Scientist: The target is a type II toxin-antitoxin system RelE/ParE family toxin from Selenomonas: MDIVYKNKNVESVCVDYRVAKRRYNSKIAEKLFAALELIRNAESIKDVALYPPFHFHALKGDWNGFFAIDLGRRLGYRLIVRPKRGGNYVTAAEVFSASAVEIIVIQIEEVSNHYE

The starting nanobody, numbered sequentially along its chain, is: QVQLVESGGGLVQAGGSLRLSCAASGYTSSILYTGWFRQAPGKEREGVAAMDNDDGDALYADSVKGRFTISRDKGKNTVYLQMDSLKPEDTATYYCAALVMDSGYKVYIQWGQGTQVTVSS

This is the structural model for those sequences.
Amino acid sequence: MDIVYKNKNVESVCVDYRVAKRRYNSKIAEKLFAALELIRNAESIKDVALYPPFHFHALKGDWNGFFAIDLGRRLGYRLIVRPKRGGNYVTAAEVFSASAVEIIVIQIEEVSNHYE
Amino acid sequence: QVQLVESGGGLVQAGGSLRLSCAASGYTSSILYTGWFRQAPGKEREGVAAMDNDDGDALYADSVKGRFTISRDKGKNTVYLQMDSLKPEDTATYYCAALVMDSGYKVYIQWGQGTQVTVSS
Repeated sequence: MDIVYKNKNVESVCVDYRVAKRRYNSKIAEKLFAALELIRNAESIKDVALYPPFHFHALKGDWNGFFAIDLGRRLGYRLIVRPKRGGNYVTAAEVFSASAVEIIVIQIEEVSNHYE
Repeated sequence: QVQLVESGGGLVQAGGSLRLSCAASGYTSSILYTGWFRQAPGKEREGVAAMDNDDGDALYADSVKGRFTISRDKGKNTVYLQMDSLKPEDTATYYCAALVMDSGYKVYIQWGQGTQVTVSS
């Protein structure tokens, strides 16, 4: 998939391991970079949604249209993402449908330890 | 470079069992996850099971939960996939994969060559 970033602060964490390690710790940085490599190798959001370590799921309420990817089940951190199609954000209904194979861009929103 | 060698594929009747092995060798860099993907002809590759190499946590696709078990032999750098209650829809080429962080802190996916699993009805 093509990865885009919400802003330069998010990008700096996602492209430089030493920035991620300093911001969080070595274990979180490793899991973040593993997740990003898997996402880069994914053909569409469908592969991301089905990858077992991700526990990929839609967020609810005010976070409608946002999705979470686990960065290690016991580490308590998640990668918050927004899939995109044709420059527009997509719904959970589109992500979990046959249309998922057409969603090939993902925006990285943040690395967080407090979303549900 | 990390090298992965799979073994244990074959032909089995529905309801039968197989055990796949994946032996890792080579560079001693950090392997973050070791796991299994599968691909049937004309279908996309899908994740089946993975093991977190830090704490040994096992993670499964919903389609195989309760039937497949991933395990490891820490002394031999080998990961196993025990496949029980096999169904014709489990027929695929099974690939071992490892997520590896190199000395430059770049992460890459190392793939094995694959082993065929065929489940007859």

All structures and binding outcomes here are computational estimates, and none has been measured.

The first mutant carries M101N and V107R in CDR3. Met101 rests against the target's Tyr17 and Glu30, and Val107 against its Phe33 and Glu37. Do these substitutions disrupt association?

Colleague: Yes, severe disruption is predicted, with no reliable binding arrangement. Polar replacements probably suit this partly aromatic patch poorly.

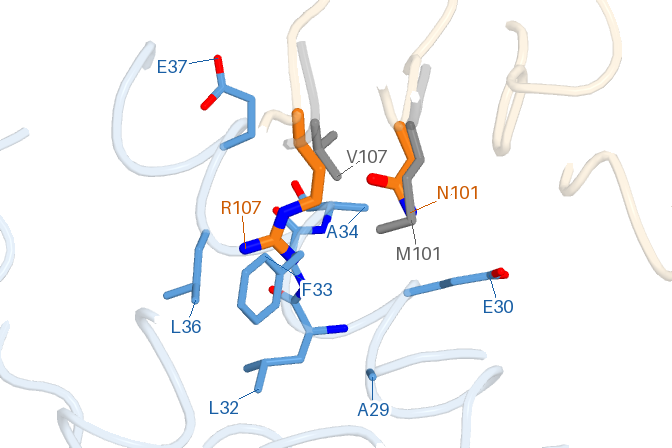
M101N and V107R overlaid on the starting pose near target Glu30, Phe33 and Glu37, with old side chains gray, new ones orange and target residues blue. Dashes in these pictures mark polar contacts in a single prediction; the text goes by what most predictions agree on, which may be fewer bonds.

Scientist: In CDR2, Asp57 forms a salt bridge with target Arg73, while CDR3's Tyr108 grazes target Glu37. How would you characterise the impact of D57E and Y108T on the bound state?

Colleague: It is predicted to be stabilised. Glu57 keeps the bridge and also lies against Arg73, plausibly thanks to its extra methylene. Thr108 still only grazes Glu37, which binder Leu99 now touches. Both substitutions enter the parent sequence, the best design so far.

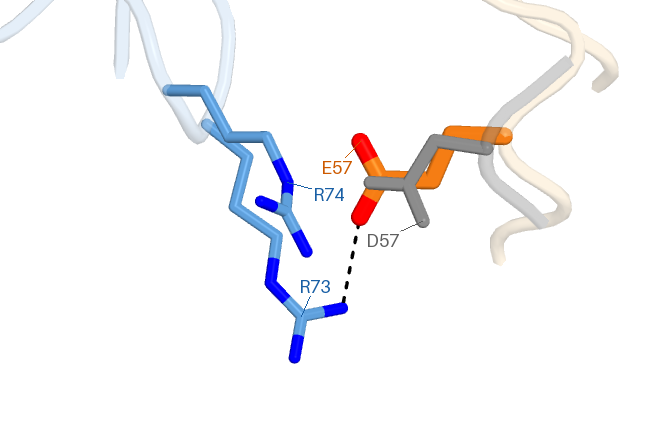
D57E beside target Arg73 and Arg74.

Scientist: CDR1's Leu32 touches target Glu30, Glu57 pairs with target Arg73, and CDR3's Tyr105 meets target Tyr17 and Arg18. Do L32R, E57W and Y105E make association less stable?

Colleague: Yes, far less stable in the prediction, with no dependable pose. Losing a salt bridge and two packing side chains together may be too much.

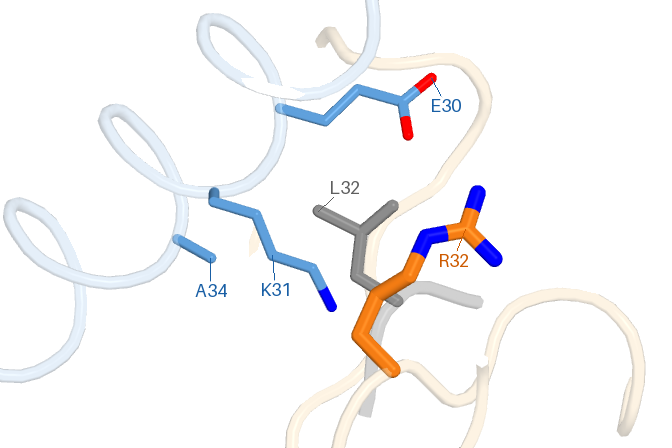
L32R near target Glu30, Lys31 and Ala34.

Scientist: Take E57Y, A58T and T108Y. Glu57 bridges to target Arg73, neighbouring Ala58 has no lasting contact, and Thr108 brushes target Glu37. Is association disrupted?

Colleague: Yes, heavily, as modelled. Tyr57 touches Arg73 but cannot form a salt bridge, a possible cause. Contacts at 58 and 108 are essentially unchanged.

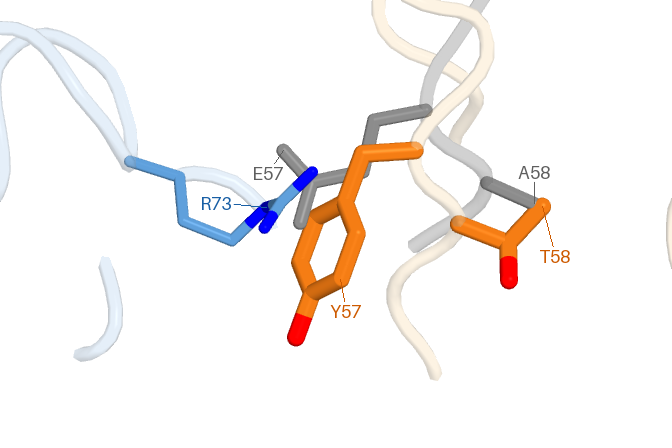
E57Y and A58T near target Arg73.

Scientist: Leu32 meets target Glu30, CDR2's Asp54 bridges to target Lys27, and Val107 touches target Phe33 and Glu37. How do L32Y, D54R and V107I affect the bound state?

Colleague: It is predicted to be greatly destabilised, and the nanobody's placement becomes uncertain. Arg54 may repel the lysine that aspartate attracted, though the two bulkier replacements could contribute.

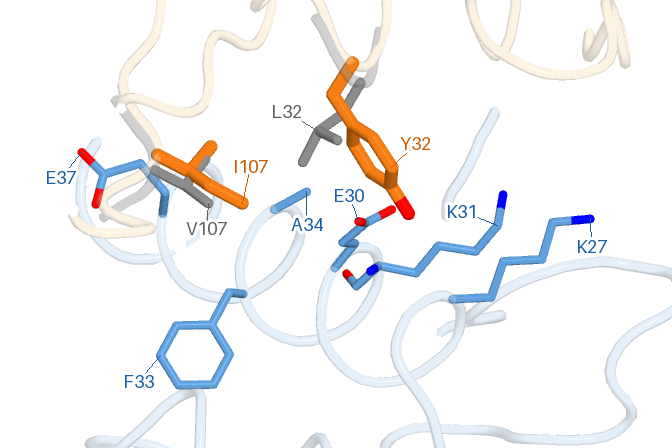
L32Y and V107I near target Lys27, Glu30, Phe33 and Glu37.

Scientist: Leu32 lies against target Glu30, and CDR2's Leu59 against target Pro52 and Pro53. Do L32R and L59N make association less stable?

Colleague: Yes, the computed loss is large, with no convincing pose. Arginine might seem a good partner for Glu30, but target Lys31 is also nearby and could repel it. The share due to Asn59 is unknown.

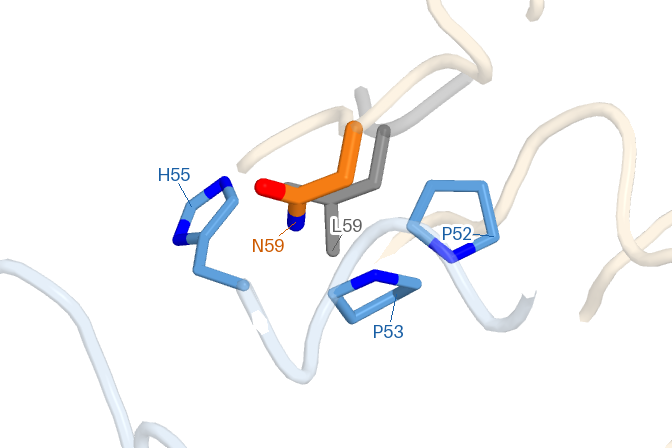
L59N beside target Pro52, Pro53 and His55.

Scientist: Next come L32K, L59M and L99V. Leu32 contacts target Glu30, Leu59 the target's proline pair, and CDR3's Leu99 target Glu37 and Leu38. Do they disrupt association?

Colleague: Yes, drastically in the model, leaving no trustworthy pose. Lysine may share arginine's difficulty at 32, and valine may be too short to reach the target helix.

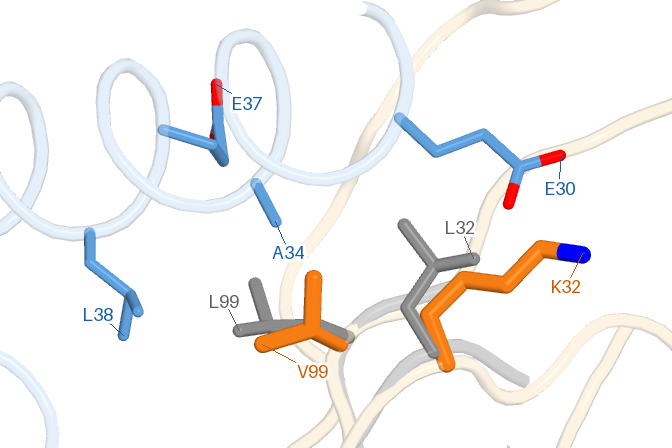
L32K and L99V near target Glu30, Ala34, Glu37 and Leu38.

Scientist: Glu57 pairs with target Arg73, Met101 touches target Tyr17 and Glu30, and Thr108 skims target Glu37. What is the impact of E57Y, M101F and T108S on the bound state?

Colleague: It is predicted to be destabilised. Phe101 keeps methionine's partners and Ser108 still skims Glu37. Binder Val107 gains target Ala34, while binder Leu99 loses Glu37. Tyr57 again touches Arg73 without a salt bridge, which may explain the decline.

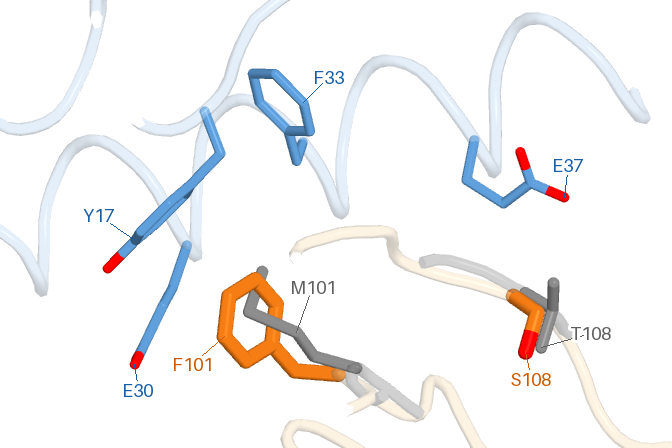
M101F and T108S near target Tyr17, Glu30, Phe33 and Glu37.

Scientist: Do E57W, L59V and M101Y make association less stable? The old residues contact, respectively, the target's Arg73, its two prolines, and its Tyr17 and Glu30.

Colleague: Yes, much less stable by prediction, with no clear docking position. The acid at 57 is gone again, and the new rings may crowd their sites.

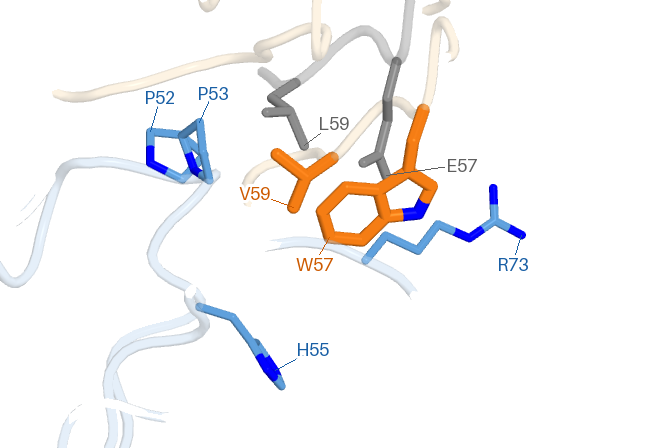
E57W and L59V near target Pro52, Pro53, His55 and Arg73.

Scientist: Consider S29D in CDR1, with S103R and I109L in CDR3. Neither serine has a steady contact, and Ile109 lightly touches target Glu37, Leu38 and Asn41. Is association disrupted?

Colleague: No, it is predicted to be promoted. Leu109 settles against Leu38 and Asn41 and makes a backbone hydrogen bond to Glu37. Branching farther from the backbone may fit this helix better, although Asp29 and Arg103, still without steady contacts, could act indirectly. All three join the parent sequence.

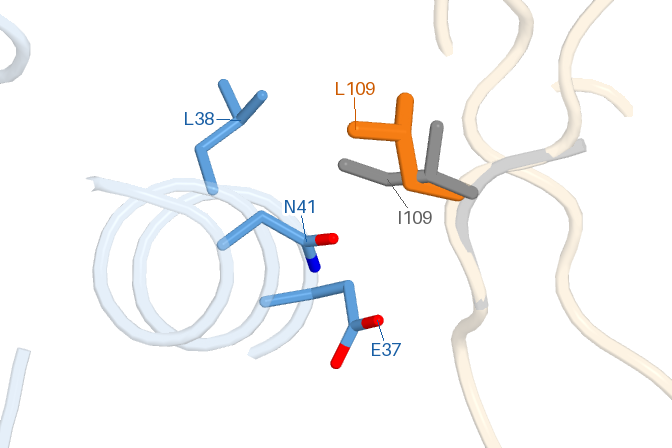
I109L beside target Glu37, Leu38 and Asn41.

Scientist: CDR2's Asp52 forms a salt bridge with target Lys31, and Leu59 covers the target prolines. How do D52Q and L59V affect the bound state?

Colleague: Strong destabilisation is predicted, and no pose is credible. Neutral glutamine cannot keep the salt bridge, and valine may fit the prolines poorly.

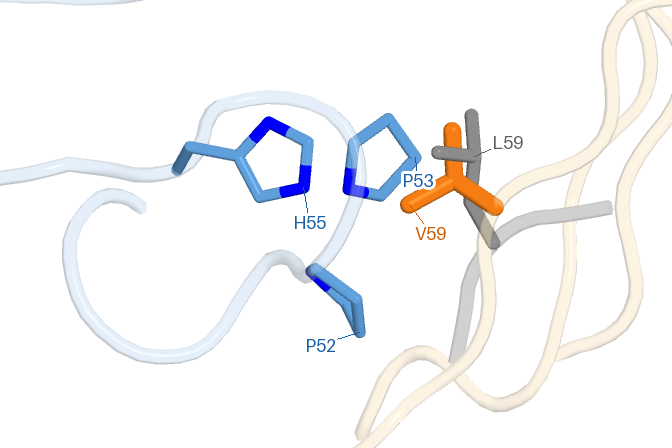
L59V beside target Pro52, Pro53 and His55.

Scientist: Glu57 meets target Arg73, Leu59 the target prolines, and Val107 target Phe33 and Glu37. Do E57I, L59I and V107W make association less stable?

Colleague: Yes, modelled stability falls sharply and the pose is unresolved. Tryptophan may overfill valine's space, while Ile57 offers Arg73 no countercharge.

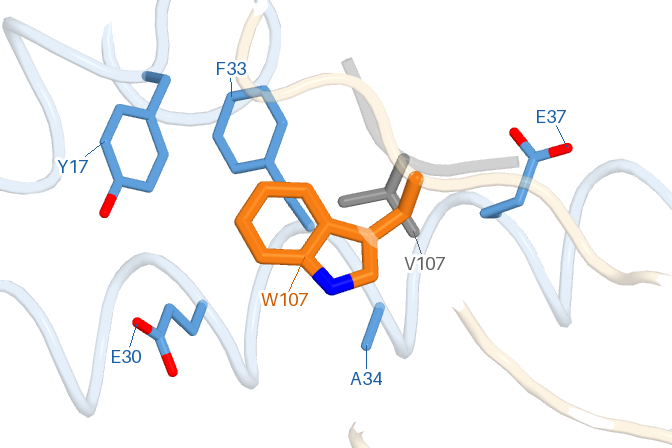
V107W near target Tyr17, Phe33, Ala34 and Glu37.

Scientist: Met101 touches target Tyr17 and Glu30. Leu109 hydrogen-bonds through the backbone to target Glu37 and contacts target Leu38 and Asn41. Do M101L and L109H disrupt association?

Colleague: Yes, the predicted disruption is severe, without a reliable pose. Polar histidine may sit badly against Leu38, and leucine may lack methionine's reach.

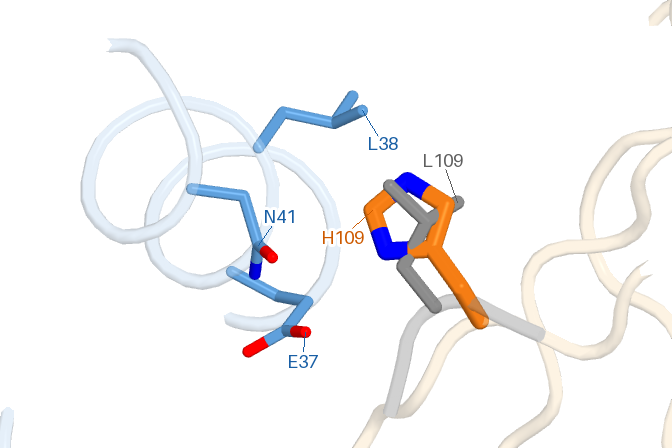
L109H beside target Glu37, Leu38 and Asn41.

Scientist: Leu32 rests on target Glu30, and Leu99 on target Ala34, Glu37 and Leu38. How would you characterise the bound state with L32W and L99T?

Colleague: It is greatly destabilised in the prediction, with placement uncertain. Tryptophan may be too bulky, and threonine too short and polar for this largely nonpolar site.

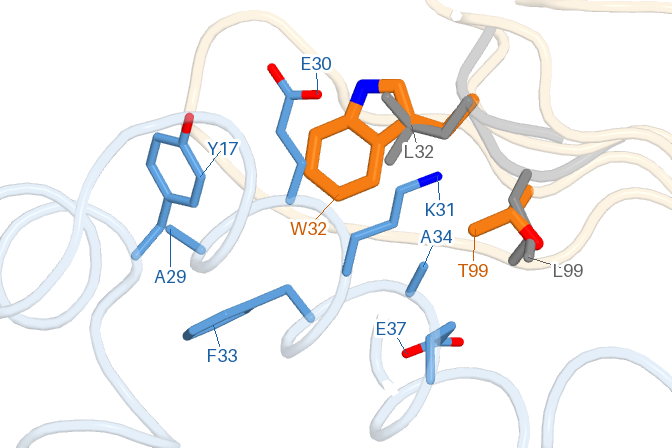
L32W and L99T near target Glu30, Ala34 and Glu37.

Scientist: Take S30G, L59S and G104S. Ser30 in CDR1 and Gly104 in CDR3 lack steady contacts, while Leu59 lies on target Pro52 and Pro53. Does association become less stable?

Colleague: No, it is predicted to become more stable. Ser59 keeps both proline contacts and hydrogen-bonds to target His55, while Gly30 and Ser104 make no lasting contact. Binder Tyr33 loses a hydrogen bond to target Lys31, and binder Leu99 and Leu109 lose target Leu38. A small hydroxyl side chain may suit 59 in a way that Asn, Met, Val and Ile do not, though none is tested alone. The parent sequence takes all three substitutions.

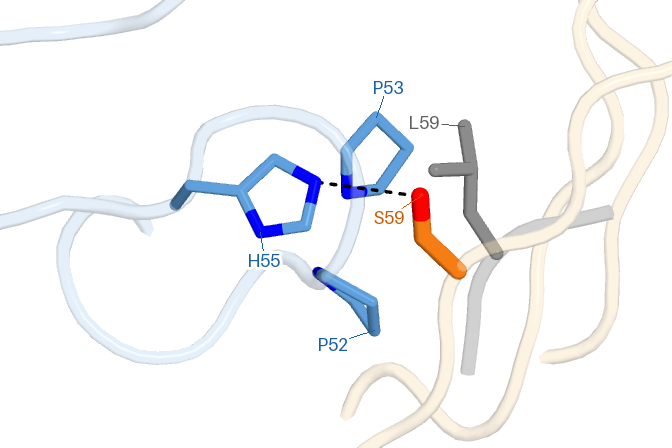
L59S beside target Pro52, Pro53 and His55.

Scientist: Asp52 and Asp54 bridge to target Lys31 and Lys27, and Met101 contacts target Tyr17 and Glu30. Do D52A, D54R and M101I disrupt association?

Colleague: Yes, profoundly in the model, with no dependable pose. Removing both acids and placing a positive charge near the lysines is the likeliest cause, though Ile101 may contribute.

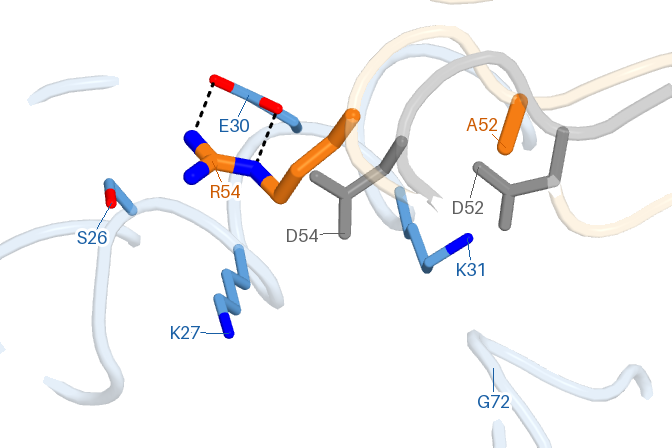
D52A and D54R near target Lys27, Glu30 and Lys31.

Scientist: Which design is best overall?

Colleague: The one combining S29D, S30G, D57E, L59S, S103R, G104S, Y108T and I109L. It is predicted to bind far better than the starting nanobody, with a confidently modelled interface: QVQLVESGGGLVQAGGSLRLSCAASGYTDGILYTGWFRQAPGKEREGVAAMDNDDGEASYADSVKGRFTISRDKGKNTVYLQMDSLKPEDTATYYCAALVMDRSYKVTLQWGQGTQVTVSS

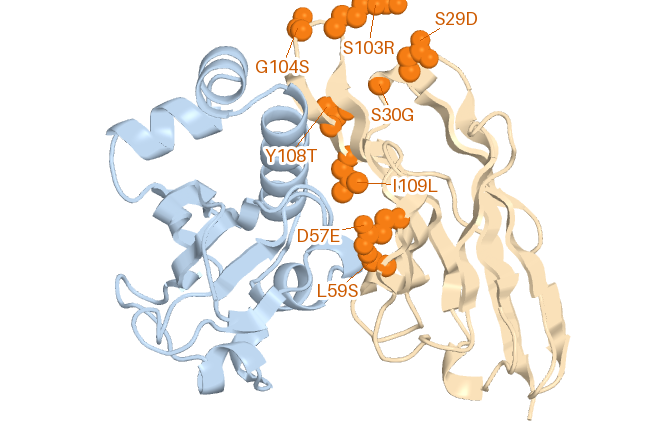
The whole final complex, with the target pale blue, the binder pale orange and side chains that differ from the start as orange spheres.

Scientist: What does this target want from a binder?

Colleague: Since substitutions always come in groups, individual preferences are inferences. The predictions favour an acidic CDR2, with Asp52 and Asp54 facing target Lys31 and Lys27. They favour Glu57 beside target Arg73, although the final model shows contact there without the salt bridge. At the target's Pro52 and Pro53 they favour binder Tyr33, Ala50 and a small Ser59 that also bonds to target His55, with framework Phe37 against target Tyr51.

Along the target helix from Glu30 to Asn41, they favour medium-sized nonpolar side chains: binder Leu32, Leu99, Met101, Val107 and Leu109, with Met101 and Tyr105 covering target Tyr17.

They disfavour removing the acids at 52, 54 or 57, placing positive or aromatic residues at 32, shortening Leu99, and enlarging Val107. Even conservative replacements of Met101 appear only in mutants predicted to bind less well.